Editing a minibinder against the CapF C-terminal domain-containing protein

The target is capsular polysaccharide assembling protein CapF C-terminal domain-containing protein, from Planctomycetota.

Target sequence: MKKASEEPRVIRVHDPLQTWRDGRGWGTNPLKMTGDAEFAPGSLHVVSLKPGAVRGNHHHPDSMEWMLVCDGPAELAWMPVGETEIVRELIAADDPALFRIPPATGHAIRNLATHDITVVSFSNAREPAQVRCVPPLIAGQ

Starting binder: MVKVKKVGKGKYLVIFEDKPYGALISEGKVFVYKTKYRNRRYIEFLSSSEVPEEVKEALREVAKKLGVEVTIV

This is the structural model for those sequences.
């Protein structure tokens, strides 16, 4: 359900994220966190970001994206199409975060760490359409 | 008069002269940003020179209690 005049529509799912964690590290299964017991992703991709790198600066007009930010510090920015205020949220180191990003929501992520971070994204769509944000939500490459 | 509240892992809200500052302390760095009062959303990073000394000192006190050395970026 959509409320155009209220809080940003991006949701950080289970803040903090539900993980199993021990001396070896942590693990999670974000496919079980979509709110749909029968969810099957149409696509999944994994990217890394070098220190200072920015990825995204686009939206997907017809599909949902779940973005798992595996480490930080990192900056996620978003702005639904038709709105003018960019919303930004920081992710701390060793605090993995899952974001649910609705269709037609511009988004971008920046690595604020001095080491590489990994982002895992999946979508209900098999080949999500992309529309570039102009101007970018986070400047830089 | 400075008030500090933890609002998440490594995340703090600092109130100075009724103005809210958001901060993230992570991996030896302190990022400070403008934020809406009592809201964890932020609108822009502040350079170290743009942050009141009272806010910086409060954040250094937080870092000291955490046992970490930090640079305010």

None of these binders has been made or assayed; all structures and binding effects are computed predictions.

The first mutant is E27M. Binder loop residue E27 rests against target P73 and A93 and hydrogen bonds to H115. Checked in silico, it looks like a binder downgrade. Methionine keeps the P73 and A93 contacts but loses the bond to H115, which probably accounts for the drop.

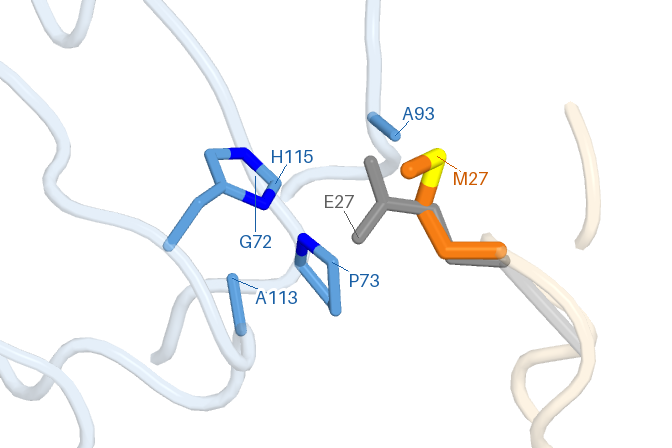
E27M near target P73, A93 and H115, with the old side chain gray, the new one orange and target residues blue. Here and below, any dashes link polar atoms that lie close in one sampled model; a bond that most other predictions lack is treated as absent in the text.

Next is K9R. Binder K9, in a loop, hydrogen bonds to the target D94 backbone and lies against D95. Note re K9R: predicted to weaken affinity for the target. Arginine keeps both contacts and also touches D94, but sits near target R21. Binder Y42 loses its backbone bond to target R88 and its contact with L90. Charge repulsion and a shifted pose may both contribute.

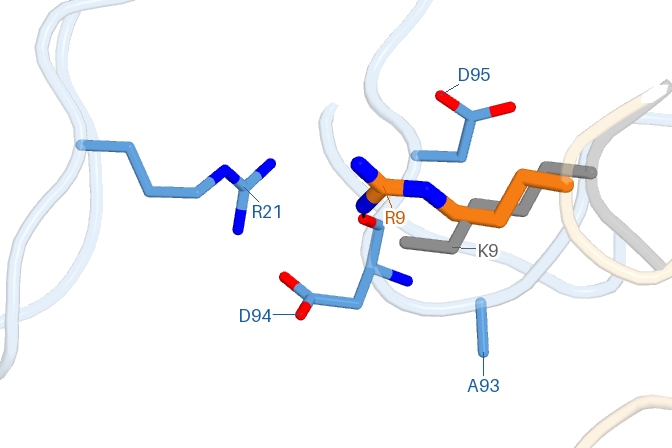
K9R with target R21, D94 and D95.

K11Y and F31Y come together. Binder K11, on strand 2, touches target L90 and bonds to its backbone, close to the like-charged R12. Binder F31, on strand 4, lies against target P73 and L112. In this variant, predicted recognition of the target is poorer than in the best design so far. Y11 bonds to the backbone of target L90, I91 and A92, while Y31 loses L112. That lost nonpolar contact could outweigh the new bonds, but neither edit is isolated.

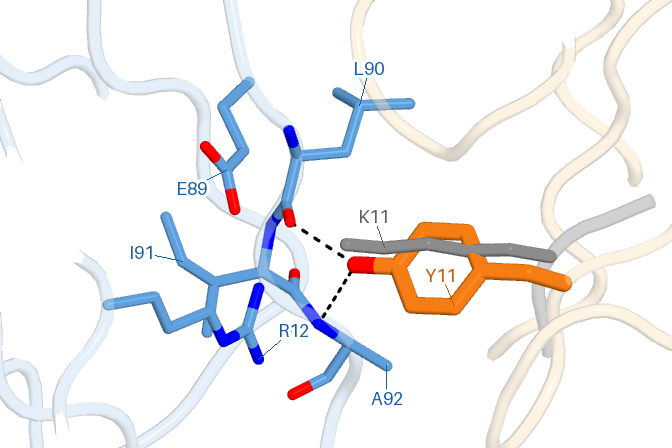
K11Y with target R12, L90, I91 and A92.

K11E reverses the charge on the binder lysine beside target L90 and R12. Checked in silico, it looks like a major downgrade. The mutant has no reliable modelled pose, so contacts cannot explain why an edit that should relieve repulsion from R12 fares badly here.

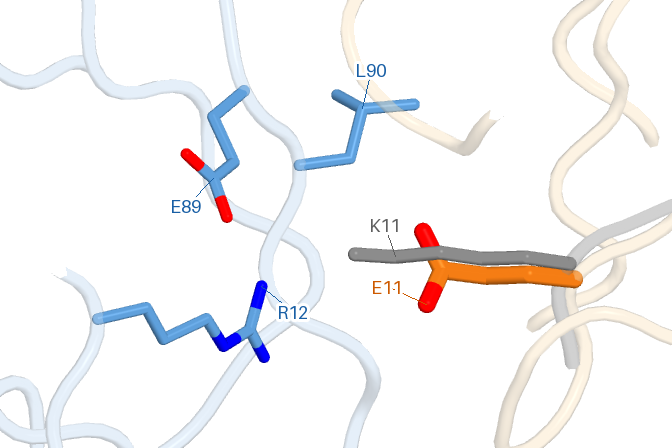
K11E with target R12, E89 and L90.

K9P and K11Y replace the binder lysines that bond to the backbone at target D94 and L90. Note re this pair: expected to weaken affinity. P9 only grazes target A92 and D95, and Y11 touches L90 without bonding. Binder E27 gains bonds to target T114, while binder S26 loses its bond to A93. The lost backbone bonds are a plausible cause, though the two edits cannot be separated.

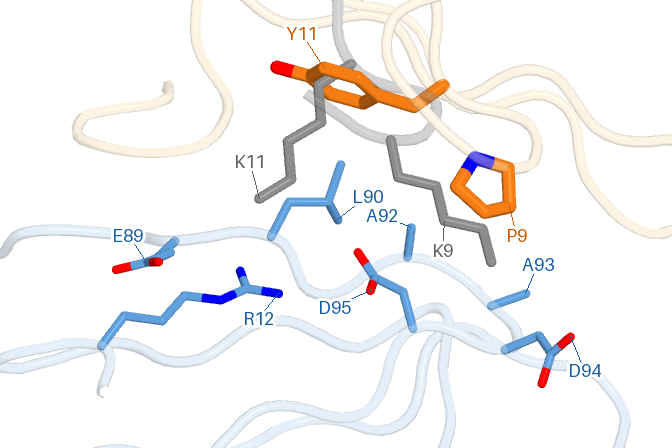
K9P and K11Y with target R12, L90, A92, D94 and D95.

F31E puts an acid in place of the binder ring that covers target P73 and L112. In the F31E variant, predicted recognition is far poorer than in the best design so far. No dependable pose emerges. A carboxylate is likely a poor match for this nonpolar patch, where it would shed water without gaining a partner.

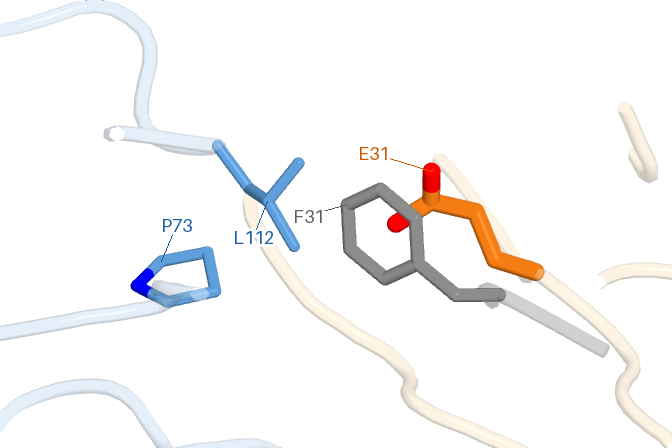
F31E with target P73 and L112.

K9N shortens and neutralizes the binder side chain at target D94 and D95. Checked in silico, it looks like a large downgrade. Asparagine touches only D95. Binder R40 also loses its salt bridge to target D15, and binder Y42 its backbone bond to R88. The acidic loop seems to favor lysine's reach and charge, with effects extending across the interface.

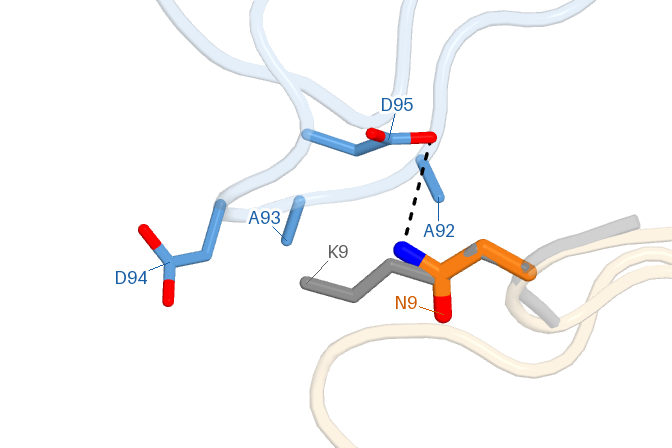
K9N with target A92, D94 and D95.

The next mutant combines Y33M and R40K. Binder Y33, on strand 4, lies against target L90, and binder loop residue R40 forms the salt bridge to D15. Note re these edits: predicted to weaken affinity sharply. The model finds no convincing pose, leaving it unclear whether the missing ring, the shorter cation or both are responsible.

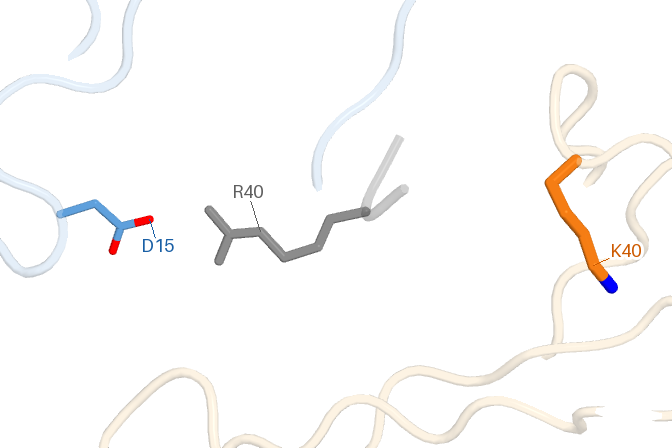
R40K, laid onto the earlier design's pose, with target D15.

I43T changes a residue on binder strand 5 that only brushes target E85 and R88. In the I43T variant, predicted recognition improves over the best design so far. T43 makes a backbone hydrogen bond to R88. Threonine suits a strand and is smaller and more polar than isoleucine, which may let the two backbones settle together. I43T is carried forward.

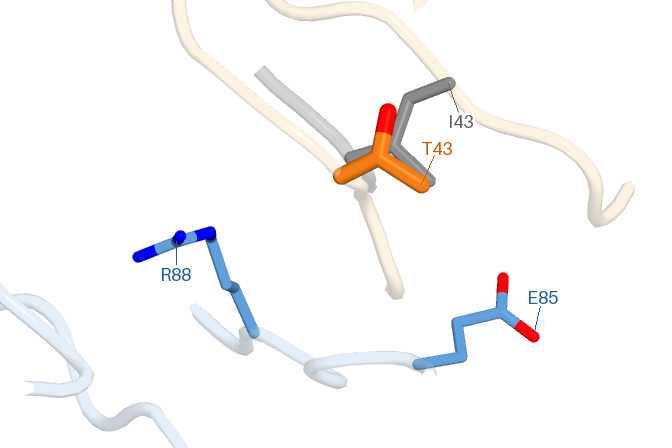
I43T with target E85 and R88.

K11E is now tried with T43 in place. Binder K11 still touches and bonds to target L90, near R12. Checked in silico, it looks like a major upgrade. E11 scarcely contacts L90, but the like-charge pairing with R12 is gone. Binder Y33 takes over the hydrogen bond to target E75 from binder Y42, and binder L24 gains contact with P73. Charge relief may help, yet the same edit fared very badly with I43. The benefit apparently depends on background, perhaps on T43 steadying the pose. K11E is kept.

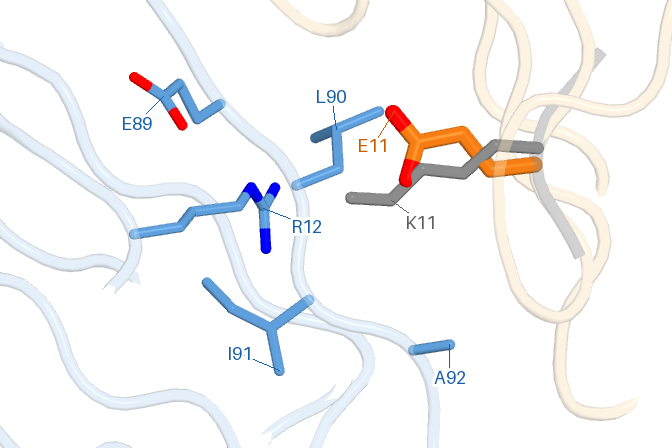
K11E in the T43 design, with target R12, E89 and L90.

Y37R replaces a binder loop tyrosine that hydrogen bonds to target E85. Note re Y37R: expected to weaken affinity greatly. Arginine makes no salt bridge to E85 and instead lies near target R9. Binder Y33 also loses its bond to target E75. Trading a hydrogen bond for repulsion is the likely problem.

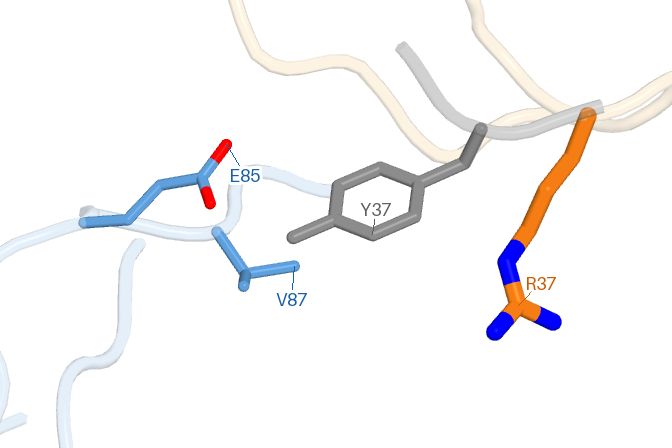
Y37R with target E85 and V87.

K29R and F45R come together. Binder K29, on strand 4, just reaches target T114, and binder F45, on strand 5, now has no stable target contact. In this variant, predicted recognition is better than in the best design so far. R29 hydrogen bonds to the target L112 backbone, and R45 skims R88 and L112. Binder E27 loses its contacts with target P73, A93 and H115. The new backbone bond may compensate, but neither edit can be credited alone. Both are carried forward.

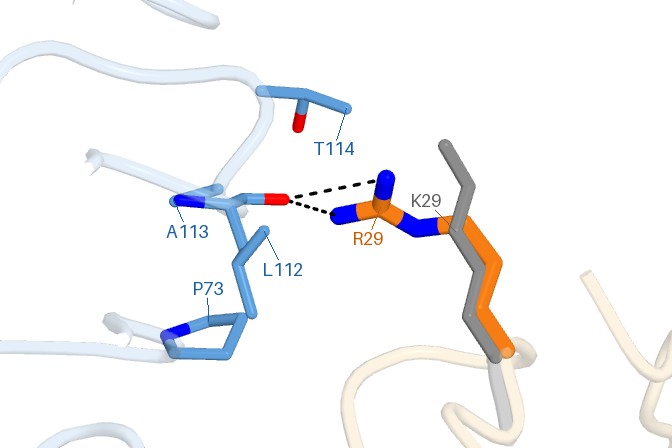
K29R with target P73, L112 and T114.

Y33R replaces the binder tyrosine that now bonds to target E75 and lies against E75, R88 and L90. Checked in silico, it looks like a steep downgrade. Arginine retains only L90 and does not pair with E75, and binder L24 loses contact with target P73. A flexible cation probably fits poorly where the ring was, especially with target R88 so close.

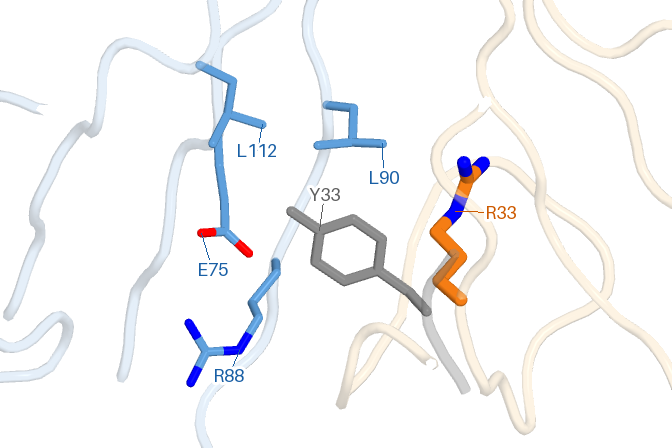
Y33R with target E75, R88 and L90.

K9H and R40H change two binder cations. K9 now touches target A92 and D95 and holds D94 through a backbone bond and a salt bridge. R40 bridges to target D15, near R12. Note re this pair: predicted to weaken affinity substantially. H9 hydrogen bonds to D95, and H40 bonds to D15 and touches R12, but both salt bridges disappear. Short, mostly neutral histidines probably cannot replace those charge pairs, though each edit's share is unknown.

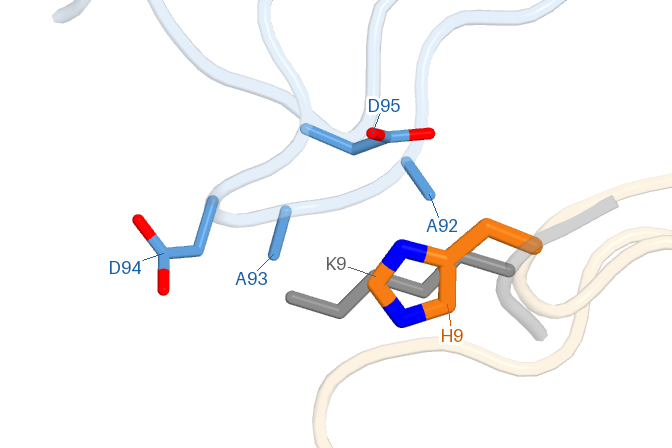
K9H with target A92, D94 and D95.

R41F alters a well-connected binder loop residue. R41 touches target W78, V87 and E89, forms a salt bridge with E89 and bonds to the V10 backbone, near the like-charged R9. In the R41F variant, predicted recognition is about equal to that of the best design so far. Phenylalanine keeps only the contacts with V87 and E89. Nonpolar packing and relief from R9 may offset the lost bonds. R41 stays.

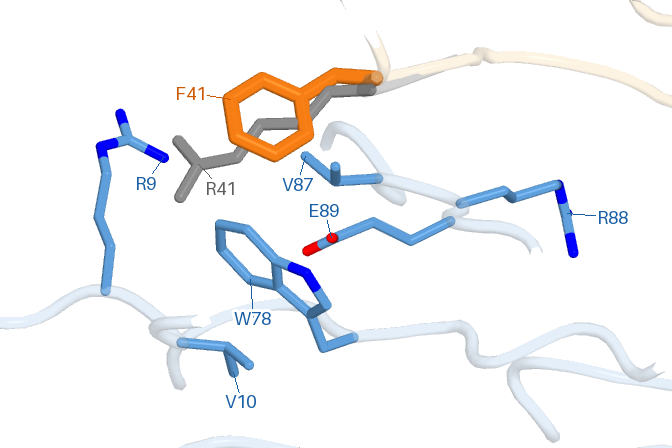
R41F with target R9, V10, W78, V87 and E89.

Y33F and R40V remove the binder hydroxyl that bonds to target E75 and the binder charge that pairs with D15. Checked in silico, the pair looks like a large downgrade. F33 keeps the ring's contacts without the hydrogen bond, and V40 only grazes target R88. Binder K9 loses its salt bridge to D94, and binder R41 its bond to V10. The lost polar links probably matter, but neither edit is tested alone.

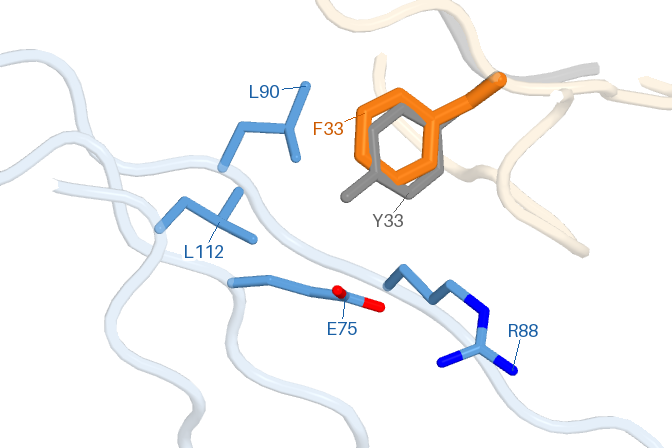
Y33F with target E75, R88 and L90.

The overall best design carries K11E, K29R, I43T and F45R. It has a confidently modelled interface and is predicted to bind far better than the start.

Final binder: MVKVKKVGKGEYLVIFEDKPYGALISEGRVFVYKTKYRNRRYTERLSSSEVPEEVKEALREVAKKLGVEVTIV

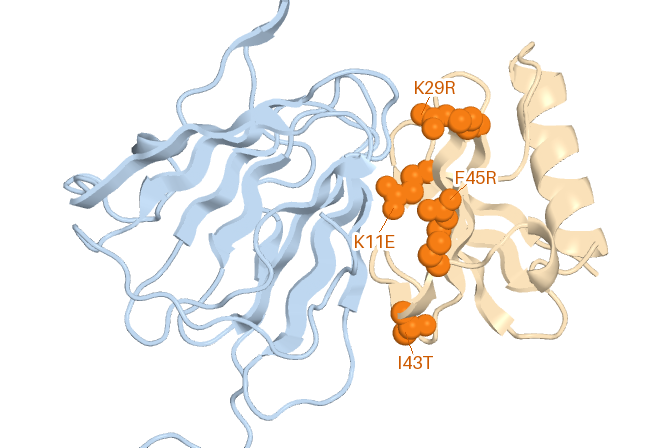
The final complex, with the target pale blue, the binder pale orange and side chains that differ from the start as orange spheres.

Against this target, the predictions favor backbone hydrogen bonds from binder Y42 and T43 to target R88, flanked by nonpolar packing. Binder L24 covers target P73, L90 and A92, and phenylalanine at binder 31 suits P73 and L112. Tyrosine at binder 33 supplies both a ring for L90 and a hydroxyl for E75.

Around this center, they favor lysine at binder 9 for target D94, and Y37 alongside K36 for target E85. Arginine at binder 40 pairs with target D15, though it is only ever changed with another residue. R29, which bonds to the target L112 backbone, is favored together with R45. Glutamate at binder 11 is favored only with T43 present, and binder 41 accepts arginine or phenylalanine.

The predictions argue against an acid at binder 31, arginine at 33 or 37, replacing K9 and, in the starting design, methionine at 27. Target R9, R12, R21 and R88 lie close to the acidic sites, so a cation placed near an acid can meet a like charge instead.